Client: The target is an ATP cone domain-containing protein from Nanosynbacter, possibly just one domain of it: MICIKCFHEKTHVTNSRQNKKCPTTWRRHICNQCGYSFTTYEKPAVPLVVISQDGEKNNFSIGKLILSIARSFNHNEKLAGSYSYDLANTIQDKLIHLHNKPTISSQHIAEITHSTLQNFDQIAALQYAAQHNLIISQRKRRRGRPSFSYSEHDSDHSSLQ

My starting design is a 76-residue minibinder: SLRRVFIRAAQILAPFMKEGGVELPFRPGKKKSEAENYARAFELLIDYFEEVGDRERLRRARRELREFRREVRAAQ

Modelled complex:
Amino acid sequence: MICIKCFHEKTHVTNSRQNKKCPTTWRRHICNQCGYSFTTYEKPAVPLVVISQDGEKNNFSIGKLILSIARSFNHNEKLAGSYSYDLANTIQDKLIHLHNKPTISSQHIAEITHSTLQNFDQIAALQYAAQHNLIISQRKRRRGRPSFSYSEHDSDHSSLQ
Amino acid sequence: SLRRVFIRAAQILAPFMKEGGVELPFRPGKKKSEAENYARAFELLIDYFEEVGDRERLRRARRELREFRREVRAAQ
């Protein structure tokens, strides 16, 4: 690999380790000419295509994910600054590990993101759910549910002041 | 400031969402405003507290939903 400081064509690897949590290998390099040392991270180049609700296809963007996580910490800017990047990388690694297809729905990303936030900060998880339209009715007792008593009053929310 | 209203709503709601059985949709739902999503979370908890007979939490949740809706309108 070319030296990133002096652009000498020969560097050598002095150490490498595999991350057991995700498919990432890091390597330490030393330049044969200037002695500069640097670290590289080898990840699989697996492109993820995100399919939005309206069927549009876009490449997965870690930047978009970081921003959505940061907005979920409006109650605590220190947590947003300290953890948004690490949380986004954790979610990306989950997407790669759990997903066998080159495409994924935006809804599925949102569900994994919410689940990850739920295990980290419950307030952030709820803010994320509210921002991404993930809040729905209770499901545990919904088979054969009686639903006929709500409809007349639910339509008049503006009048309940 | 809608931001402060939503932060307060999240702080009130978050401790109860697991107990109240809020679940993620497996398919796209109708697009709703962030304000409508918080109001829905309050309604789910009100329904839950009615079902379990927790009258004190039911009264608090109803009051907090009314205050939330008032503050959202005032910020618009």
């Amino acid at each position: 690999m070319i030296c990133i400081k002096c652009f000498h064509e020969k560097t050598h690897v002095t150490n490498s380790r595999q991350n057991k949590k995700c498919p990432t290998t890091w390597r330490r390099h030393i330049c044969n000419q200037c002695g500069y040392s640097f670290t590289t991270y080898e990840k699989p180049a697996v492109p993820l295509v995100v399919i939005s609700q309206d069927g549009e296809k876009n490449n997965f963007s870690i930047g978009k994910l970081i921003l959505s996580i940061a907005r979920s910490f409006n109650h605590n800017e220190k947590l947003a600054g300290s953890y948004s990047y690490d949380l986004a990388n954790t979610i990306q690694d989950k997407l790669i590990h759990l997903h066998n297809k080159p495409t994924i729905s935006s809804q599925h990303i949102a569900e994994i993101t919410h689940s990850t936030l739920q295990n980290f900060d419950q307030i952030a998880a709820l803010q994320y759910a509210a921002q991404h339209n993930l809040i729905i009715s209770q499901r545990k007792r919904r088979r054969g549910r009686p639903s006929f008593s709500y409809s007349e009053h639910d339509s008049d929310h503006s009048s309940l002041q | 400031s809608l931001r402060r209203v939503f932060i307060r709503a999240a702080q009130i709601l978050a401790p109860f969402m697991k107990e109240g059985g809020v679940e993620l949709p497996f398919r796209p739902g109708k697009k709703k405003s962030e304000a409508e999503n918080y109001a829905r979370a309050f309604e789910l908890l009100i329904d839950y507290f009615e079902e379990v007979g927790d009258r004190e939490r039911l009264r608090r949740a109803r009051r907090e939903l009314r205050e939330f809706r008032r503050e959202v309108r005032a910020a618009q």

Where does it sit?

Consultant: Mainly against the target's helical stretch around Ile123 to Gln131 and the loop that follows, from Asn133, with another foothold at Asn74 and His75. Every structure and outcome I describe is computed rather than measured.

Client: If the A14N+G21P+L44I mutant were made, would it lose grip on the target?

Consultant: Yes, its predicted grip loosens greatly. Binder positions 14 and 44 keep their partners, and loop position 21 remains marginal. But the binder settles differently: its Leu13 leaves target Leu126, while its Ala10 trades Gln127 for Leu126. No single swap can be blamed.

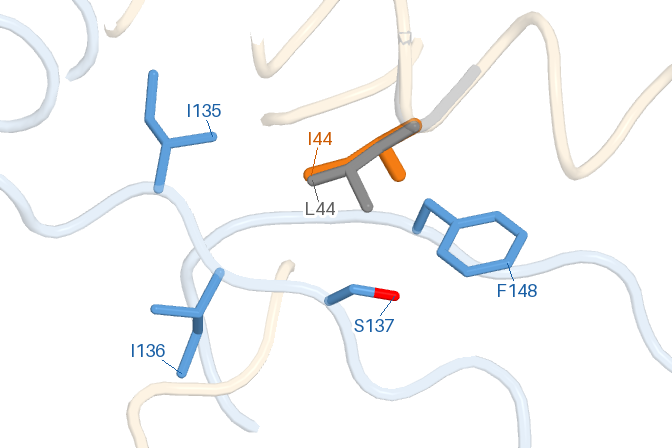
L44I by target Ile135, Ile136 and Ser137, old binder overlaid on the new pose, with the old side chain gray, the new orange and target residues blue. In every panel, a dashed line is a polar contact in that particular model; the text goes by what most predictions agree on, which may be fewer bonds.

Client: Would I7Q hurt the binder's grip?

Consultant: Yes, it is predicted to weaken binding. Ile7, in the binder's first helix, rests against target Asn74 and His75; glutamine keeps only His75. A flexible polar side chain probably fills this spot less well than a branched hydrocarbon.

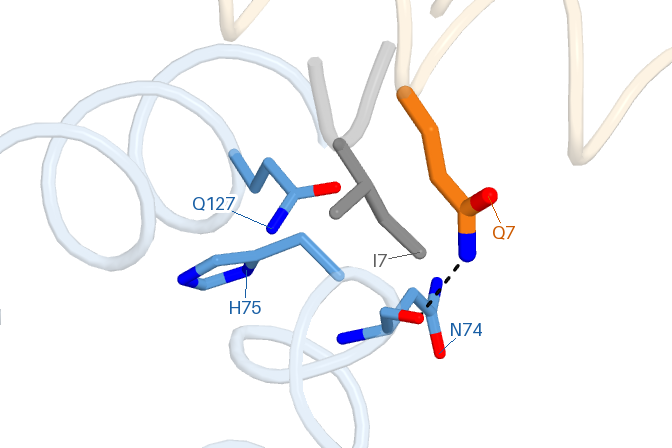
I7Q near target Asn74, His75 and Gln127.

Client: Describe the predicted binding consequence of K32R.

Consultant: None. Lys32, in the binder's loop, only brushes target Asn133. Arg32 hydrogen-bonds to it through its backbone, with no evident benefit.

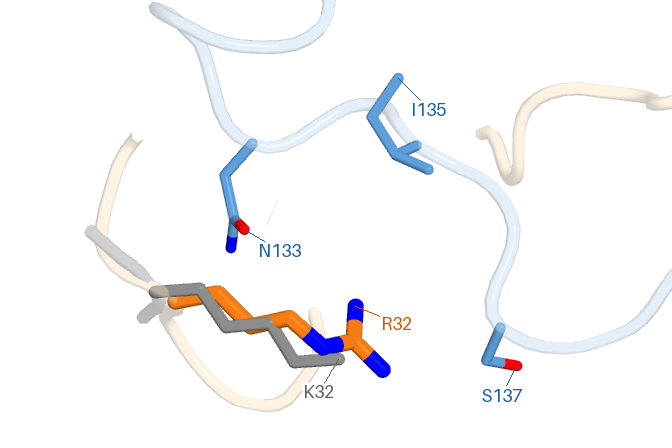
K32R near target Asn133, Ile135 and Ser137.

Client: Should I expect E34M to leave binding intact, or change it?

Consultant: Expect a change for the worse. Methionine here in the binder's second helix touches target Ala130 and Gln131, just as glutamate does, but the binder shifts and its Arg3 no longer leans on Asn74. This site may prefer a polar side chain, though the local contacts don't show why.

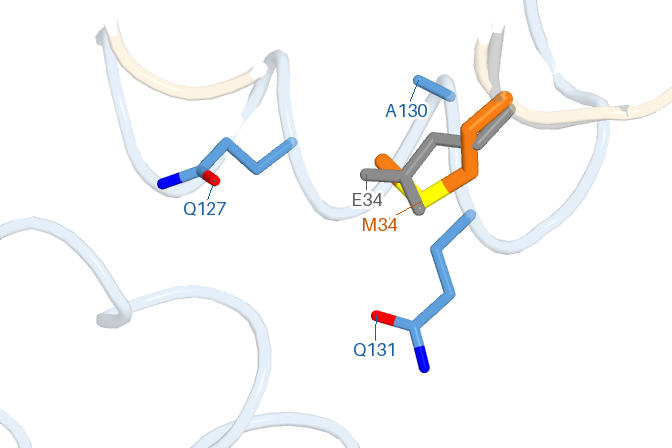
E34M by target Ala130 and Gln131, old binder overlaid on the new pose.

Client: Say whether K32S raises binding.

Consultant: It doesn't; predicted binding is flat. Serine turns the glancing contact with target Asn133 into a hydrogen bond, and binder Arg40 picks up Ile136. Position 32 apparently tolerates quite different side chains.

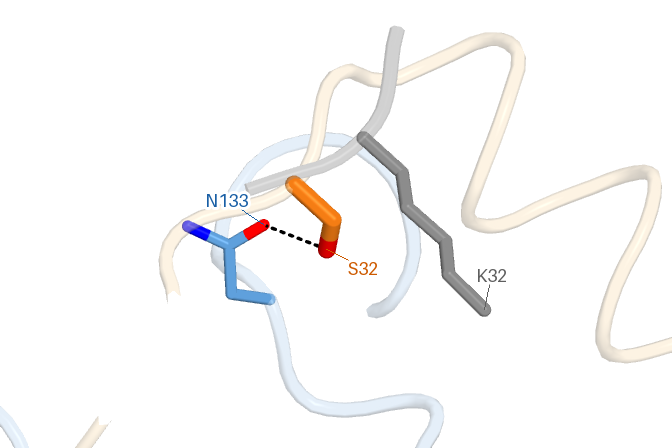
K32S beside target Asn133.

Client: Predict the direction in which R3Q+K31S+Y38I shifts affinity.

Consultant: Downward; predicted affinity drops steeply. Binder Gln3 still hydrogen-bonds to target Asn74, but lacks the charge for arginine's salt bridge with Glu77. Position 31 stays peripheral, and Ile38 touches Ala130 without tyrosine's broad ring. The lost charge or ring could matter, but this mutant can't separate them.

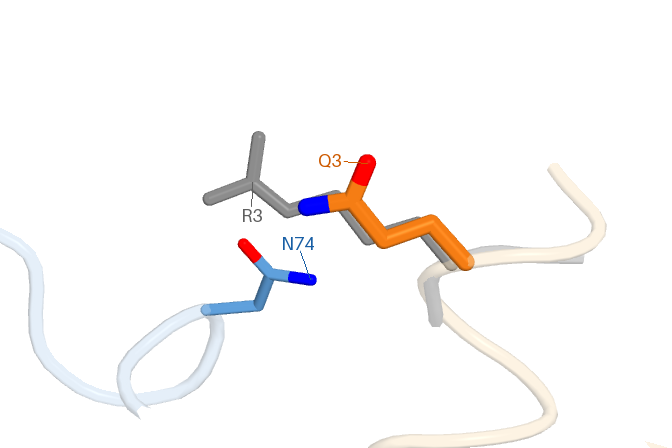
R3Q by target Asn74, old binder overlaid on the new pose.

Client: Would a Y38S mutant lose grip?

Consultant: Yes, its predicted grip loosens drastically, and no reliable bound arrangement emerges. Binder Tyr38 lies against target Ala130. Serine is far smaller, so I infer that the ring's bulk supports the interface, the binder's own fold, or both.

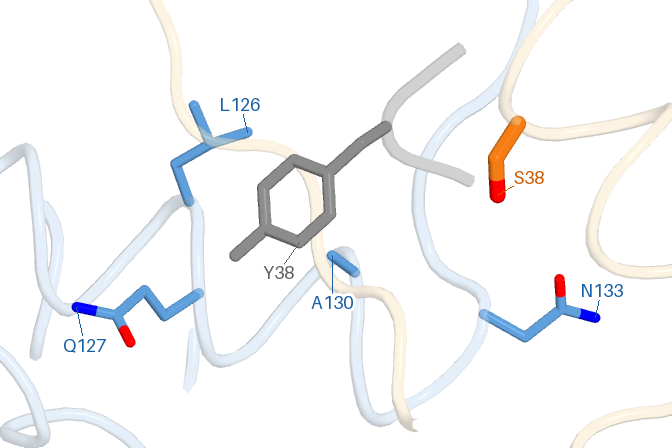
Y38S overlaid on the earlier pose, near target Leu126, Gln127, Ala130 and Asn133.

Client: Would E51D hurt the grip?

Consultant: No, predicted binding holds steady. Glu51, late in the binder's second helix, grazes target Gln138 and Arg141. The shorter aspartate forms a salt bridge with Arg145, but exposed charge pairs often add little because water competes for them.

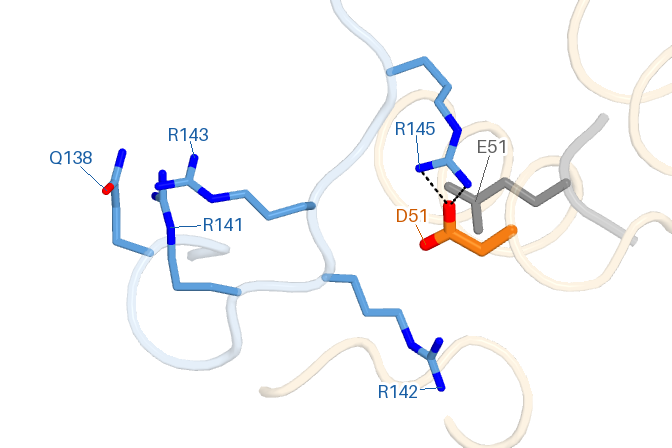
E51D near target Gln138, Arg141 and Arg145.

Client: What is predicted for E23I+L24A+K31G?

Consultant: Decline, and a large one. Binder position 23 loses its salt bridge with target Arg139 and moves to His114 and Ile135. Position 24, trimmed to alanine, leaves His114 and Leu134 for Ile136 and Gln138, while 31 stays marginal. The rearranged loop gains backbone hydrogen bonds, which apparently don't make up for the lost charge and bulk.

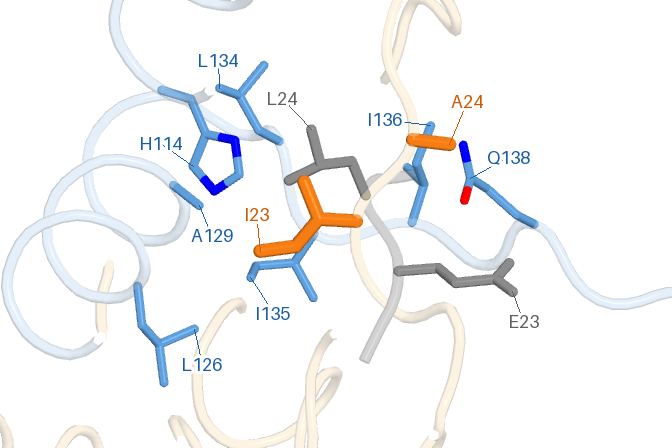
E23I and L24A near target His114, Leu134, Ile135, Ile136 and Gln138.

Client: Should I expect R3G+L24A+K32A to preserve binding, or change it?

Consultant: Expect a change much for the worse, with no dependable placement on the target. The swaps remove the binder side chains that meet target Asn74 and Glu77, rest on His114 and Leu134, and brush Asn133. Glycine can also destabilize a helix. L24A has now appeared in two losing mutants, but never alone.

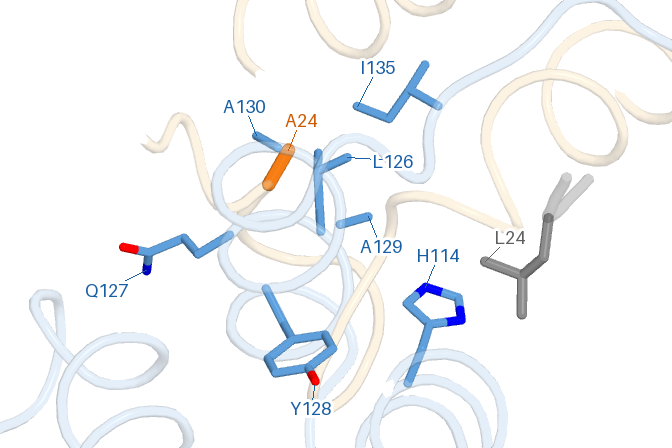
L24A overlaid on the earlier pose, near target His114, Leu126 and Ile135.

Client: Say whether I7V raises binding.

Consultant: It does, in the prediction. Binder Val7 keeps both target Asn74 and His75, so the contacts alone don't explain the gain. Valine stays branched and nonpolar, unlike glutamine, and being smaller than isoleucine may let the helix seat better. This mutant becomes the running best, and I7V carries forward.

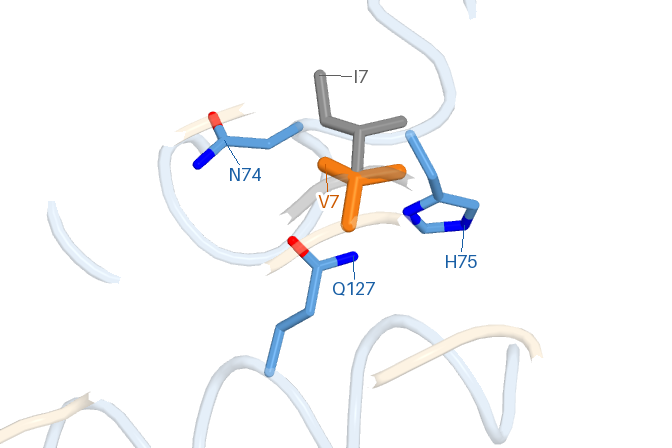
I7V near target Asn74, His75 and Gln127.

Client: Which way does F26I shift affinity from there?

Consultant: Neither way; predicted affinity is about unchanged. Phe26, in the binder's loop, touches target Glu111. Isoleucine also reaches Gln107 and Leu134, and binder Leu24 picks up Ile135. Either hydrophobic side chain seems to serve, so Phe26 stays.

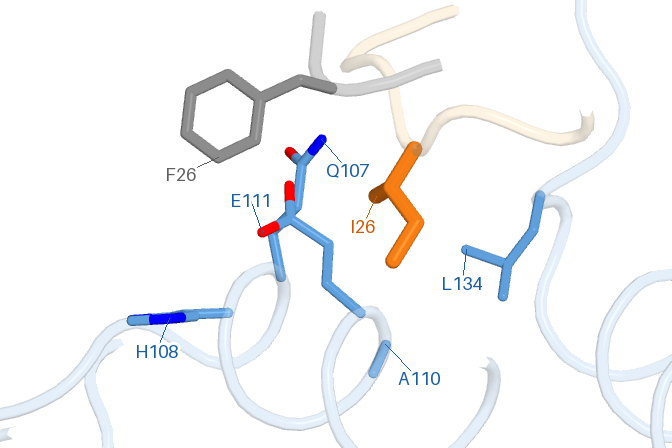
F26I near target Gln107, Glu111 and Leu134.

Client: Would an A10I mutant lose grip?

Consultant: Yes, its predicted grip loosens sharply. Binder Ala10 sits against target Gln127. Isoleucine adds Ile123, but binder Gln11 loses Ile123 and Ala14 loses Leu126. The extra bulk probably props the first helix away from the target.

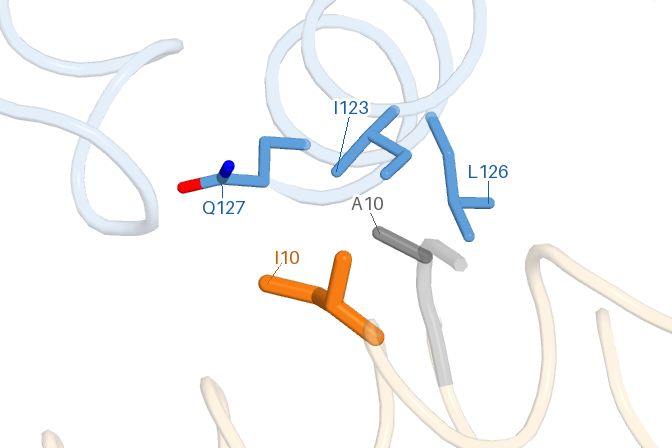
A10I near target Ile123, Leu126 and Gln127.

Client: Would F16L+K32R+R40L hurt the grip?

Consultant: No, it is predicted to improve it. Binder Leu40 settles against target Ile135, Ile136 and Ser137, which arginine only skims. Arg32 adds a hydrogen bond to the Ile135 backbone, and position 16 has no lasting contact either way. Binder Phe26 gains His114 and Leu126, although Leu13 and Ala14 lose some packing. Leucine beside two isoleucines is a plausible cause, especially as K32R alone was neutral earlier, but nothing isolates it. All three swaps join the running best.

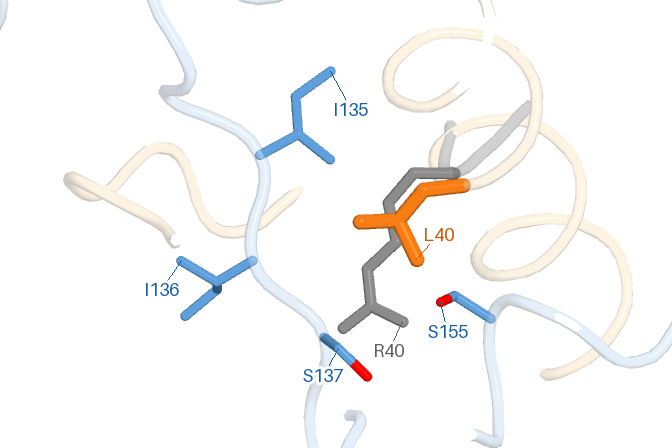
R40L by target Ile135, Ile136 and Ser137, old binder overlaid on the new pose.

Client: A verdict on the predicted effect of R27Q?

Consultant: None. Binder Gln27 keeps arginine's backbone hydrogen bond with target Leu134 and its contact with Ile136, and adds a backbone bond to Ile135. Such bonds need no particular side chain, which may explain the tolerance. Arg27 stays.

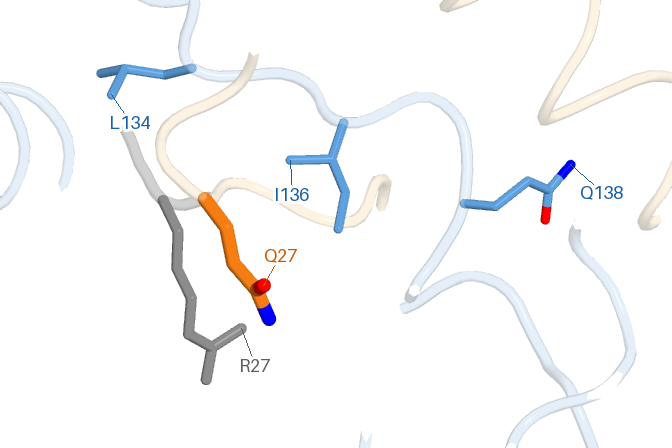
R27Q near target Leu134, Ile136 and Gln138.

Client: Should I expect M17F+R27T+L44E to leave binding intact?

Consultant: No, expect a change for the worse. Binder Phe17 loses methionine's hold on target Leu126, and Thr27 keeps the backbone bond to Leu134 but loses Ile136. Glu44 exchanges faint contacts with Ile135 and Ile136 for hydrogen bonds to Ser137 and Gln138. Lost hydrophobic contact may outweigh those polar gains, though each swap's share is unclear.

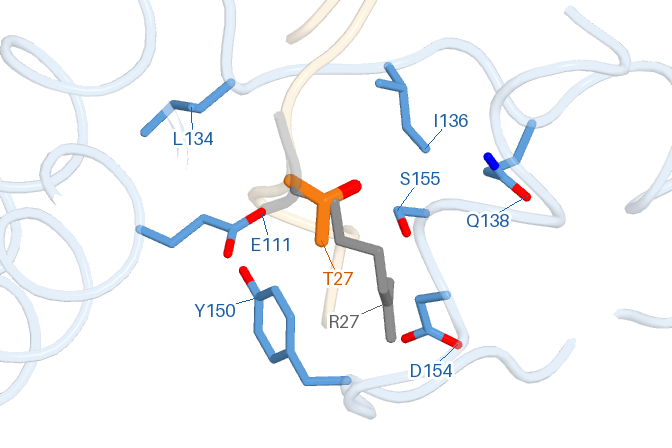
R27T near target Leu134, Ile136 and Gln138.

Client: Say whether R62H raises binding.

Consultant: It doesn't; predicted binding is flat. Position 62 is in the binder's third helix, and neither arginine nor histidine engages the target consistently.

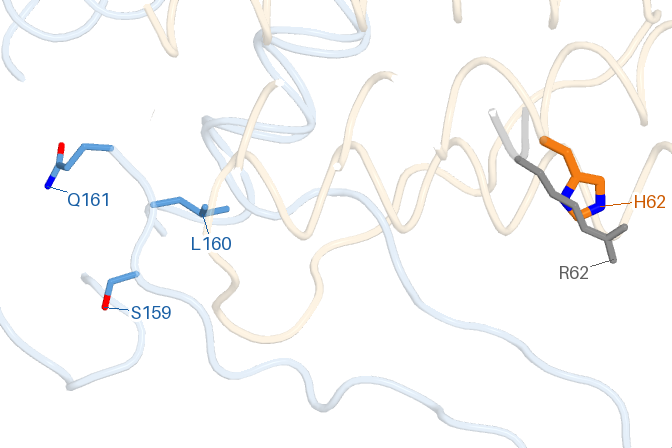
R62H with target Ser159, Leu160 and Gln161.

Client: Which design comes out best overall?

Consultant: The one carrying I7V+F16L+K32R+R40L, predicted to bind far better than the start, with a confidently modelled interface: SLRRVFVRAAQILAPLMKEGGVELPFRPGKKRSEAENYALAFELLIDYFEEVGDRERLRRARRELREFRREVRAAQ

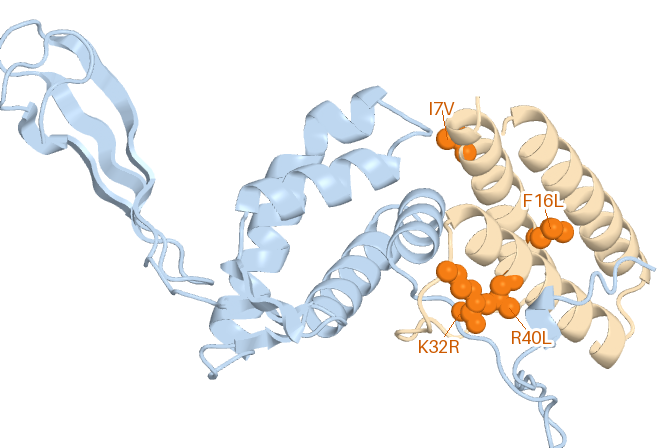
The final complex, with the target pale blue, the binder pale orange and side chains that differ from the start as orange spheres.

Client: So what does this target want from a binder?

Consultant: Along the binder's first helix, the predictions favor compact nonpolar side chains: valine at 7 against target Asn74 and His75, and alanine at 10 against Gln127. They also favor leaving Arg3 by Asn74 and Met17 on Leu126, though those were only changed in combination.

In the second helix, they favor Glu34 and the bulky Tyr38 at target Ala130, with Asn37 hydrogen-bonding nearby, and probably leucine at 40 against Ile135 and Ile136. The binder's loop contributes a hydrophobic residue at 26 and backbone hydrogen bonds to target Asn133 and Leu134, with some freedom in the side chains at 27 and 32.

They argue against bulk at 10, glutamine at 7, methionine at 34, a small residue at 38 and, less certainly, trimming Leu24. An added hydrogen bond or peripheral salt bridge is not enough by itself to raise predicted affinity.